# Designing a nanobody against a metal ABC transporter ATPase

How does a protein grip a surface that mixes exposed backbone, greasy side chains and charges? Backbone groups need well-aligned hydrogen-bond partners, nonpolar groups need a close fit, and charges need compensation for any water they lose. This is the problem posed by a site made largely of β-strands on a metal ABC transporter ATPase from Caballeronia. The sequence shown may be one domain of that protein.

Every structure and outcome here is computed, and no binding measurement supports them.

Target: MGLGMQIACLGFASPGEVERDAGAELVLLSRTAGDILDCHLTVESYDDESGRRLHRARLDMVTCDLELLPGPGMTDAESRVAIHRAFEHAEHVLRERGSGR

Starting nanobody: QVQLVETGGGLVQAGGSLRLSCAASGRTFSIGGMAWFRQAPGTEREFVALIWWTGLTFYADSVKGRFVISRDNDKNMAYLQMNSLKSEDTAIYYCGAVARGSVIRPSNPEDYAYWGQGTQVTVSS

The two are predicted to dock like this:
């Protein structure tokens, strides 16, 4: 039925905000995720060399044929934005796969 | 329910290598990933490495470049290859498992759904 997702949060005291934002994005992604079995979202919160807090999000997808579709890391000062960009890239990948069928 | 059993612990000289195995049984389809933690006397359980069922890995800084986590999904096994061992690596090593679909902080043992009994690794100088 629904597209599964596993979330790993690095450098967070509480993952609730990530879970909420990722869940909203997953609903949208599921509209184009016909052959995807599961997703893995990794979100890292860290300080760069100058002490600035950044967030990196990566979404990896696994097809029903167990093929791994790795995603690039997306970085932003806000975790919500990094997460959104990771899902946006995934939607682009899925649309390209559908058009090349 | 999932049961985890660690094997491969033992005594090894500093600079040596050891390979730990973790066998999962029961409702293994509910496992999203497997991890190793360790605990030395008088300390809290410390994250070592995590591998998702897809093959993605995470490592503690203290073991990067020396330890390699791997998996065999067909056999429901996870492995920890430990190289260049130091006395500081002496601990009971525990296998943990992540419930599929959960949100975890990899270094937080309370976010893991299942645990094994542990296997002792002792590194002698």
């Amino acid at each position: 039925m629904g597209l599964g997702m596993q979330i790993a949060c690095l450098g967070f005291a509480s993952p609730g905000e990530v879970e909420r934002d990722a869940g909203a994005e997953l609903v949208l992604l599921s509209r184009t995720a016909g052959d995807i079995l599961d997703c893995h979202l990794t979100v890292e919160s860290y300080d760069d060399e100058s002490g600035r807090r950044l967030h990196r999000a990566r979404l990896d997808m696994v097809t029903c044929d167990l093929e791994l579709l790795p995603g690039p890391g997306m970085t932003d000062a806000e975790s919500r934005v990094a997460i959104h960009r990771a899902f946006e890239h995934a939607e682009h990948v899925l649309r390209e796969r559908g058009s090349g069928r | 329910q999932v049961q985890l059993v660690e094997t491969g612990g033992g005594l090894v000289q500093a600079g040596g290598s050891l390979r730990l195995s973790c066998a999962a049984s029961g409702r293994t389809f509910s496992i999203g990933g497997m991890a190793w933690f360790r605990q030395a006397p008088g300390t809290e359980r410390e994250f070592v490495a995590l591998i998702w069922w897809t093959g993605l890995t995470f490592y503690a800084d203290s073991v990067k470049g020396r330890f390699v986590i791997s998996r065999d999904n067909d056999k429901n096994m996870a492995y920890l290859q430990m190289n260049s061992l130091k006395s500081e690596d002496t601990a009971i090593y525990y296998c943990g498992a992540v419930a599929r679909g959960s949100v975890i902080r990899p270094s937080n043992p309370e976010d893991y759904a299942y645990w094994g009994q542990g296997t002792q690794v002792t590194v002698s100088s």

Residues are numbered sequentially along each chain, without an antibody numbering scheme. Substitutions are always in the binder, and each design is built from, and compared with, the best design so far.

## The CDR2 and CDR3 loops

Design 1. Binder R100 forms a salt bridge with target D38, and P106 rests on target A8 and L10. What follows from R100Y with P106V?

Prediction: The design is far inferior by the score, with no reliable binding pose. Tyrosine lacks the positive charge and valine lacks proline's backbone constraint, so either loss could be responsible.

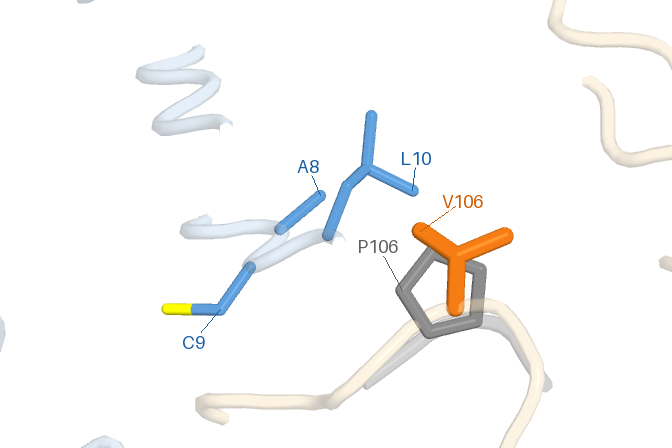
P106V near target A8, C9 and L10, with the old side chain gray, the new one orange and target residues blue. These views use one predicted model apiece and draw its polar contacts as dashes; some don't hold up in repeat predictions, and the text doesn't count them.

Design 2. Binder T54 touches target H40 and V62. How does T54R fare alongside P106S, which replaces the proline over target A8 and L10?

Prediction: By the score it is far inferior, and the model cannot place it confidently. Arginine may be too long for this spot, while serine offers little to a nonpolar patch.

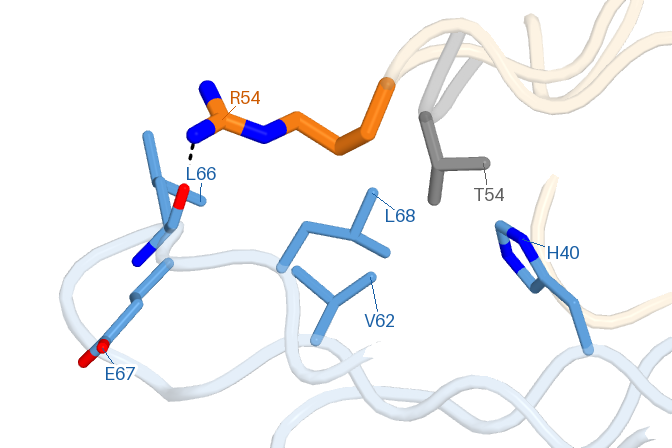
T54R near target H40, V62, L66 and L68.

Design 3. Binder F58 covers target L10 and T42, while the backbone of I104 hydrogen-bonds to that of target I7 and C9. What do F58I and I104S do?

Prediction: They give a far inferior score and an uncertain complex. Removing the ring may uncover target L10, and serine favors a strand less than isoleucine does. The two effects cannot be separated.

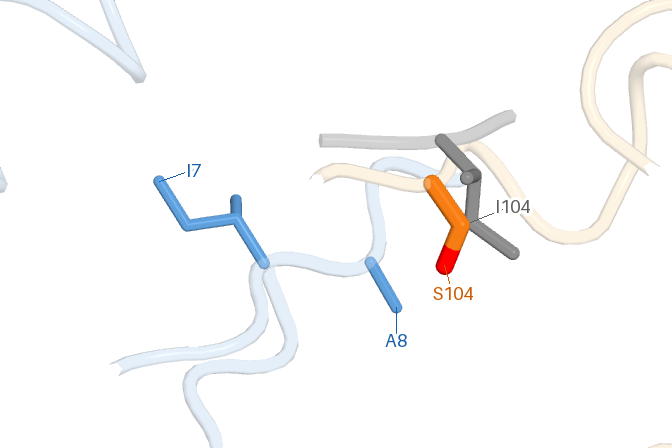
I104S beside target I7 and A8.

Design 4. Binder L56 meets target H40 and D60, and V103 sits among target I7, P15 and E19. What comes of L56F with V103N?

Prediction: No dependable pose emerges, and the pair is far inferior by the score. Asparagine brings a polar amide into a partly greasy niche, though the larger ring at 56 could also be at fault.

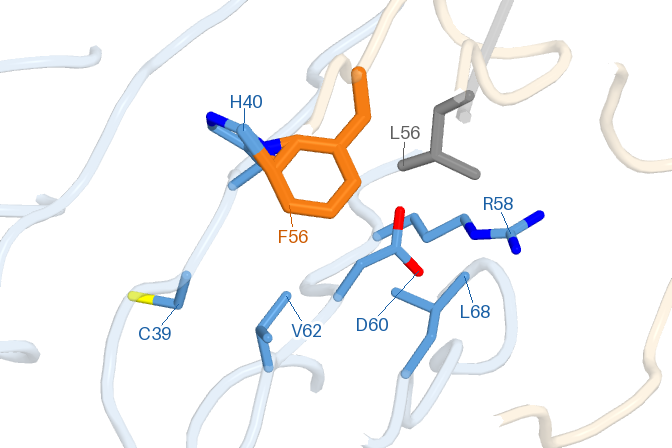
L56F near target H40, R58, D60 and V62.

## Along the target's strand and around it

Design 5. Binder G101 makes a backbone hydrogen bond to target Q6. What is the effect of G101S alone?

Prediction: It is inferior by the score. The hydrogen bond survives, so the contacts do not explain the drop. Glycine may allow a backbone shape or close approach that a side chain hinders.

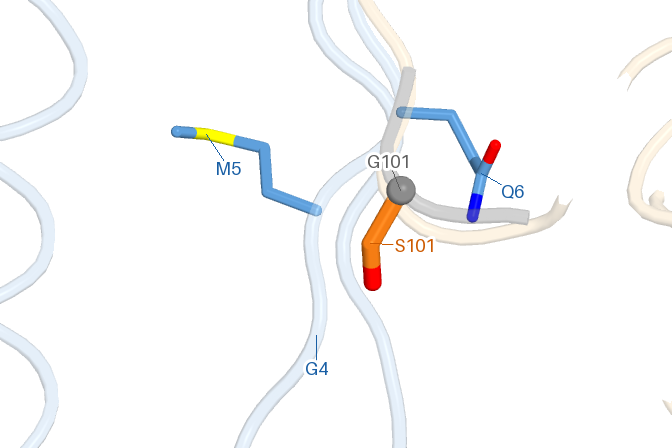
G101S beside target G4, M5 and Q6.

Design 6. With binder R100 paired to target D38 and P106 against target A8 and L10, what happens on making R100K and P106G?

Prediction: The score ranks this far inferior, and its placement is unreliable. Keeping a positive charge is not enough in this pair. Lysine has different hydrogen-bond geometry, and glycine probably loosens the loop. All three replacements of P106 have fared badly, but none was made alone.

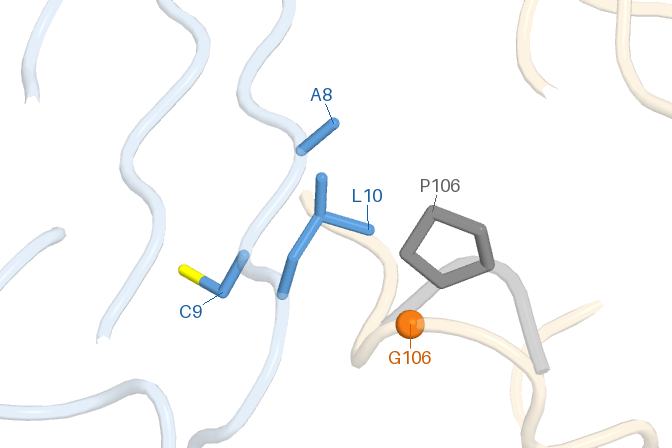
P106G, laid onto the earlier design's pose, near target A8, C9 and L10.

Design 7. Binder T54 lies against target H40 and V62, and I104 pairs through its backbone with target I7 and C9. How do T54S and I104T compare?

Prediction: This design is superior by the score and becomes the best design so far. S54 touches and hydrogen-bonds to target H40, while T104 keeps both backbone links. Binder W53 trades target L66 for H40, and binder A99 gains a backbone hydrogen bond to target Q6. The smaller serine may let CDR2 resettle, and threonine's branched side chain still suits a strand, but neither can take sole credit.

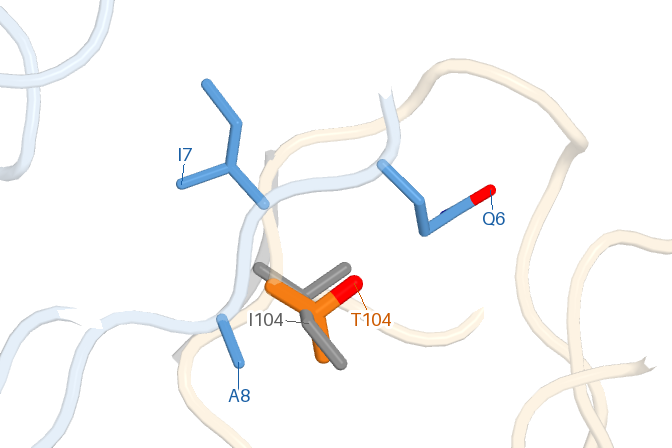
I104T beside target Q6, I7 and A8.

Design 8. Binder L56 now only grazes target H40, T42 and D60. Binder S102 hydrogen-bonds to target Q6 through both side chain and backbone, and pairs with the backbone of target I7. What about L56H with S102H?

Prediction: Far inferior by the score, it has no trustworthy pose. Histidine at 102 may be unable to reproduce serine's short-range hydrogen bond, although the change at 56 could contribute.

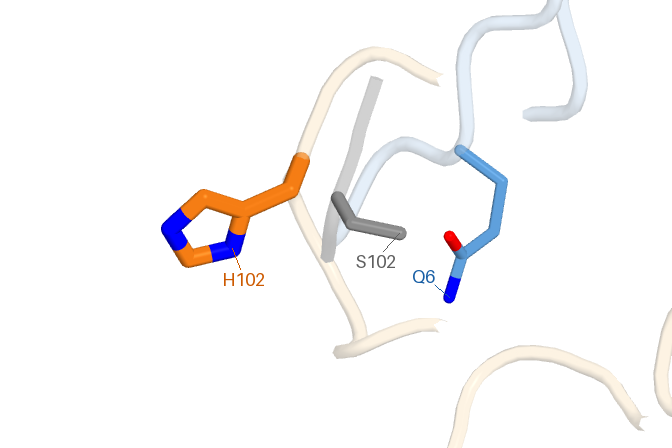
S102H next to target Q6.

Design 9. Binder G101 and S102 both hydrogen-bond to target Q6, and S102 also binds the backbone of target I7. Where do G101L and S102N lead?

Prediction: They lead to a far inferior score and no settled placement. Since even serine is costly at 101, leucine is a plausible cause, but asparagine is not cleared.

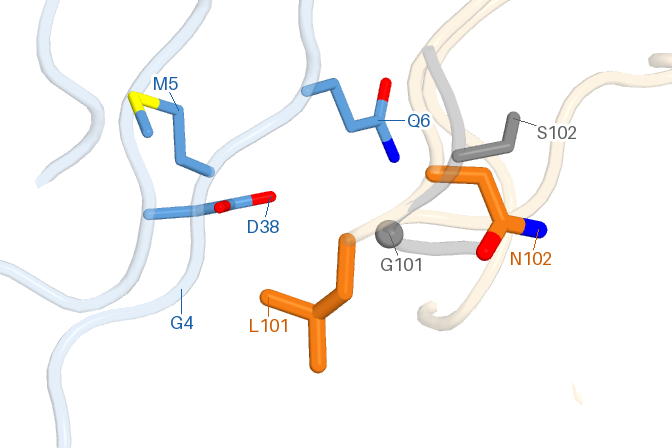
S102N and G101L near target G4, M5, Q6 and D38.

Design 10. In the best design so far, binder R100 merely brushes target Q6, while S102 bonds to target Q6 and I7. What results from R100T with S102W?

Prediction: The result is far inferior by the score, with the binding geometry unresolved. R100 has no salt bridge to lose in this background, so tryptophan's bulk beside the strand is a reasonable suspect, though an unproven one.

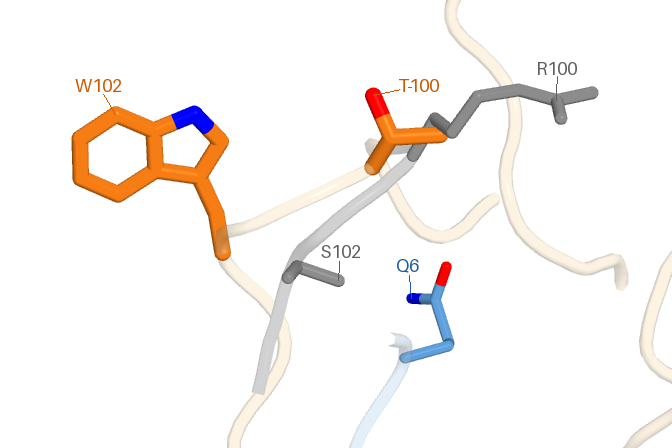
S102W and R100T, laid onto the earlier design's pose, near target Q6.

## The CDR2 face and its CDR3 neighbors

Design 11. Binder T57 makes no persistent contact with the target. What does T57A do?

Prediction: It is superior by the score and is carried forward with S54 and T104. A57 makes no steady contact either, but binder W53 gains contacts with target L37 and L66. The effect is probably indirect, through a shift in CDR2 that presents the tryptophan to these leucines.

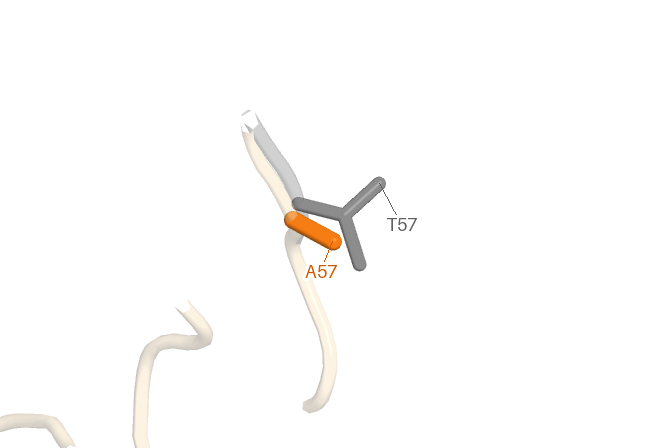
T57A, with no target residue close enough to be drawn.

Design 12. Binder L50 has no lasting target contact, and T104 holds the backbone of target I7 and C9. How does L50F with T104V turn out?

Prediction: The score places it as superior, and both substitutions are kept. F50 and V104 each touch target A8, and the backbone pairing remains. Binder I31 reaches target L37, binder G33 hydrogen-bonds through its backbone to target Q6, and binder W52 adds target I7. Meanwhile, binder W53 loses target L37 and D38, including its hydrogen bond to D38.

A larger ring and a methyl in place of a hydroxyl plausibly give target A8 better nonpolar cover. Their separate shares are unknown.

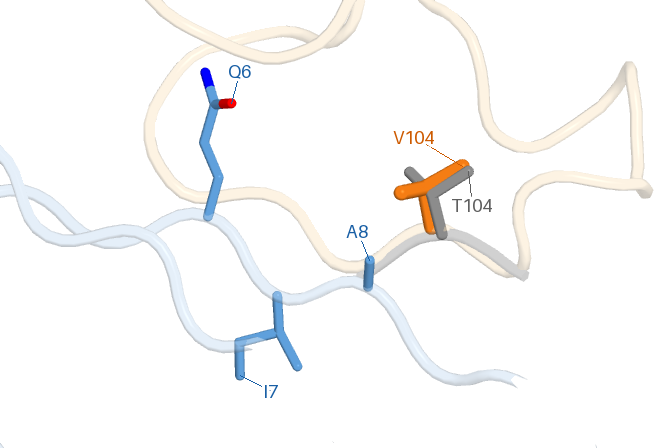
T104V beside target Q6, I7 and A8.

Design 13. Binder W52 now spans target Q6, I7, A8 and H40 and hydrogen-bonds to target T42. What is the consequence of W52I?

Prediction: This single substitution is far inferior by the score. I52 touches only target T42. Binder W53, S54 and L56 pick up contacts, but binder I31 leaves target L37, W53 leaves target L66, and V98 loses its backbone bond to target Q6. Being hydrophobic is evidently insufficient: tryptophan's broad ring and NH donor seem to anchor this face.

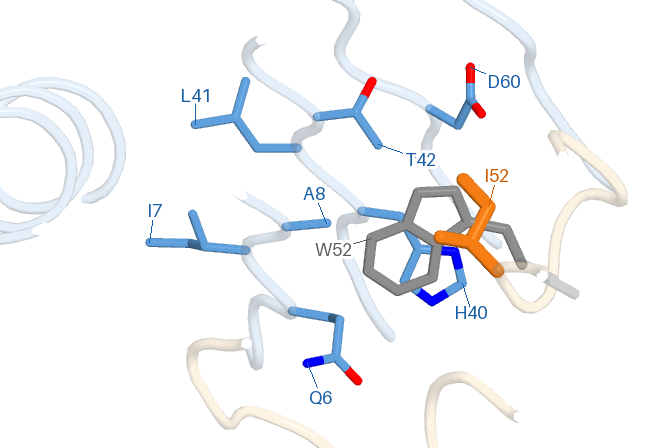
W52I among target Q6, I7, A8, H40 and T42.

Design 14. Consider the same W52, together with binder V103, which contacts target I7, P15 and E19. What follows from W52T and V103H?

Prediction: The complex cannot be modelled with confidence, and its score is far inferior. Losing tryptophan could be enough, given design 13, so little can be concluded about histidine at 103.

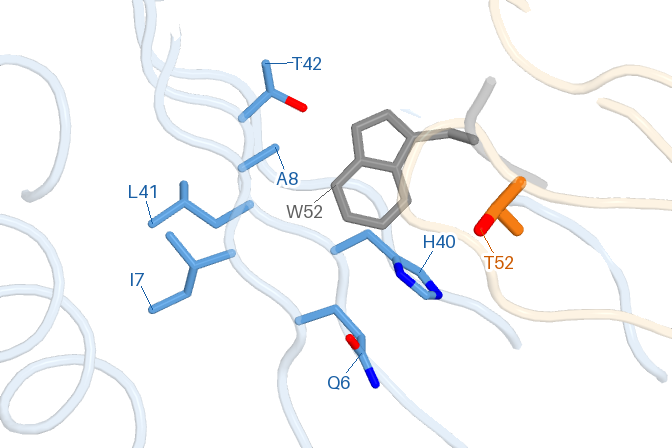
W52T among target Q6, I7, A8, H40 and T42.

Design 15. Binder S54 now rests against target L68, and G101 pairs with the backbone of target M5. What do S54A and G101S produce?

Prediction: They produce a design far inferior by the score, without a credible pose. G101S is unfavorable alone in design 5. The larger drop here might reflect the missing hydroxyl at 54 or the changed surroundings of 101.

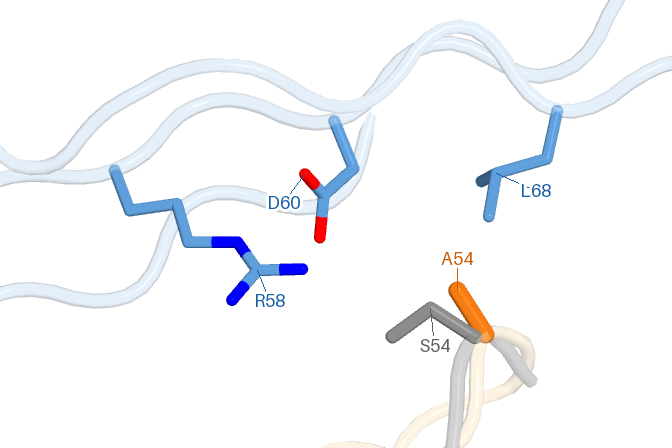
S54A, laid onto the earlier design's pose, near target R58, D60 and L68.

## Where strand meets helix, and the CDR2 rim

Design 16. Binder V103 touches target I7, P15 and E19, while V104 contacts target A8 and pairs with target I7 and C9. How do V103F and V104I fare?

Prediction: The score is essentially level, and the best design so far stays unchanged. F103 adds target C9 and V18 to valine's contacts, and I104 keeps those of V104. However, binder F50 loses target A8 and binder W52 loses target I7. The niche appears to have room for a ring, with gains there perhaps offset by these losses.

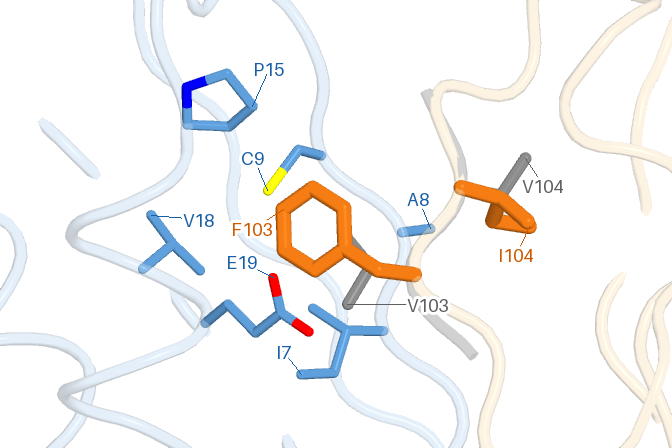
V103F and V104I among target I7, A8, C9, P15, V18 and E19.

Design 17. Binder A99 only skims target Q6, and V103 occupies the niche at target I7, P15 and E19. What happens with A99L and V103F?

Prediction: The pair is far inferior by the score, and no firm pose is found. F103 is tolerated in design 16, albeit beside I104, so suspicion falls on leucine at 99. It may disturb the shape of CDR3.

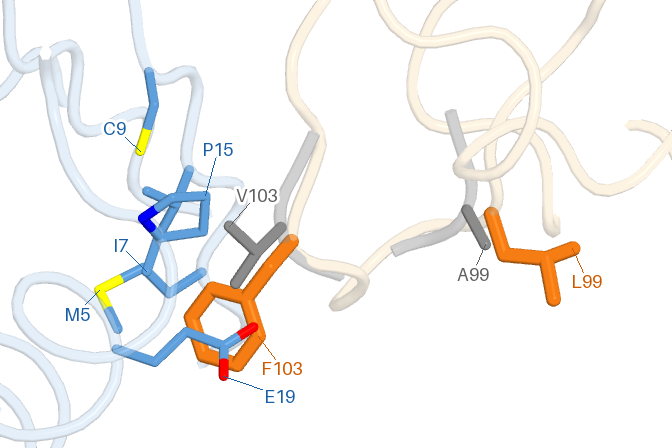
V103F and A99L near target M5, I7, C9, P15 and E19.

Design 18. Binder S54 lies against target L68. What does S54P alone bring?

Prediction: It brings a far inferior score. P54 makes only a glancing contact with target L68. Binder L56 gains target D60, but binder I31 loses target L37, F50 loses target A8, and W52 loses its hydrogen bond to target T42. Proline restricts the backbone and removes its NH, which may distort CDR2 enough to shift the wider interface.

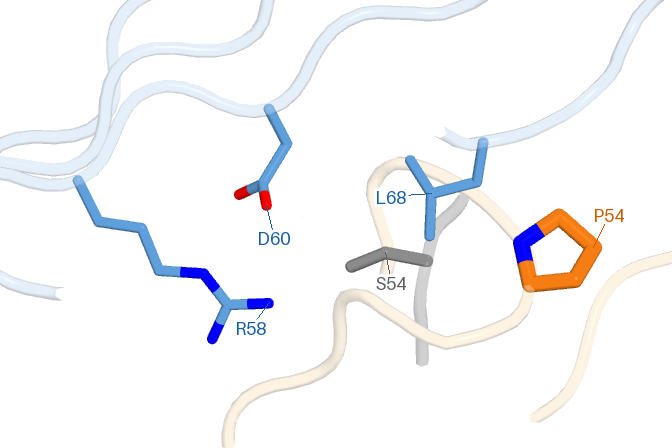
S54P near target R58, D60 and L68.

Design 19. Binder S102 pairs with the backbone of target I7, and V104 pairs with target I7 and C9 while touching target A8. What comes of S102Q with V104Y?

Prediction: By the score, the design is inferior. The backbone bonds persist and Y104 contacts target I7 and A8, yet binder F50 again loses target A8 and W52 loses target I7. The same losses accompany I104 in design 16, so a larger residue at 104 may displace these rings. They come with no drop there, however, and glutamine may share the blame here.

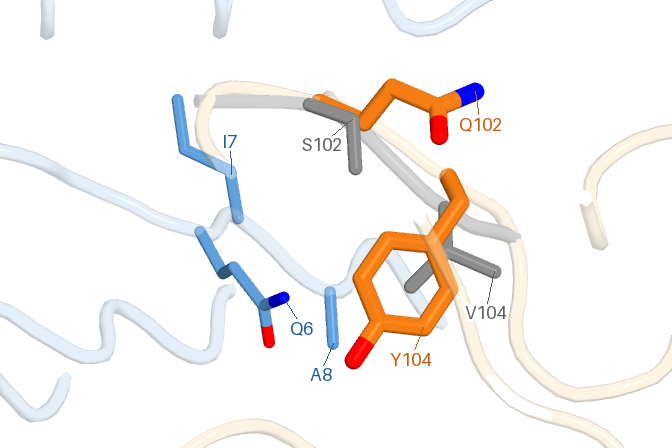
V104Y and S102Q beside target Q6, I7 and A8.

## The complete interface

The overall best is design 12, which carries L50F, T54S, T57A and I104V relative to the start. It is far superior to the starting nanobody by the score, and its interface is predicted with confidence.

Final nanobody: QVQLVETGGGLVQAGGSLRLSCAASGRTFSIGGMAWFRQAPGTEREFVAFIWWSGLAFYADSVKGRFVISRDNDKNMAYLQMNSLKSEDTAIYYCGAVARGSVVRPSNPEDYAYWGQGTQVTVSS

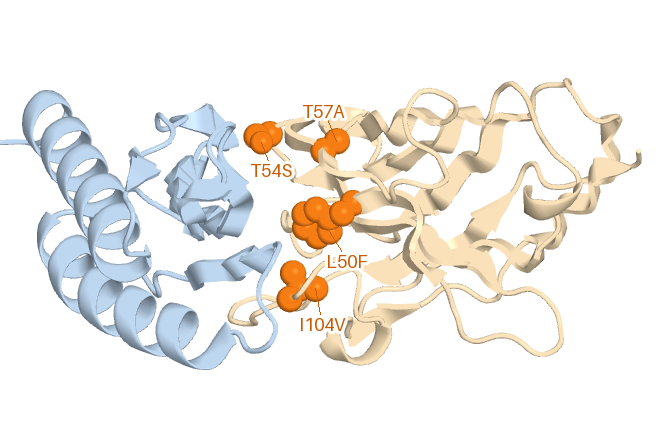
The final complex, with the target pale blue, the binder pale orange and side chains that differ from the start as orange spheres.

## What this target wants from a binder

The predictions favor a CDR3 that runs alongside the target's strand, with binder G101, S102 and V104 pairing with the backbone of target M5, I7 and C9. Glycine is preferred at 101. Serine at 102 and a compact, branched residue at 104 also suit the site, although the evidence comes from paired substitutions. Position 103 appears to want a nonpolar side chain toward the target's helix, with no clear gain from going beyond valine.

They also favor aromatic cover for the sheet. Binder W52 has the strongest support, spanning target Q6, I7, A8 and H40 and bonding to T42. Around it, binder F50 covers target A8, F58 covers target L10 and T42, and W53 covers target V62, L66 and L68. Serine at 54 and alanine at 57 seem to help CDR2 sit well.

At the edges, the final model has binder R100 forming a salt bridge with target D38, R105 bonding to the backbone of target A13, and P106 resting on target A8 and L10. These are sensible to keep, though none is tested alone.

The clearest predicted liabilities are a smaller side chain at 52, proline at 54 and a side chain at 101. Added bulk at 99 or 102 is also suspect. A new contact should be weighed against whatever its neighbors lose, because a more extensive fit at one position need not improve predicted binding.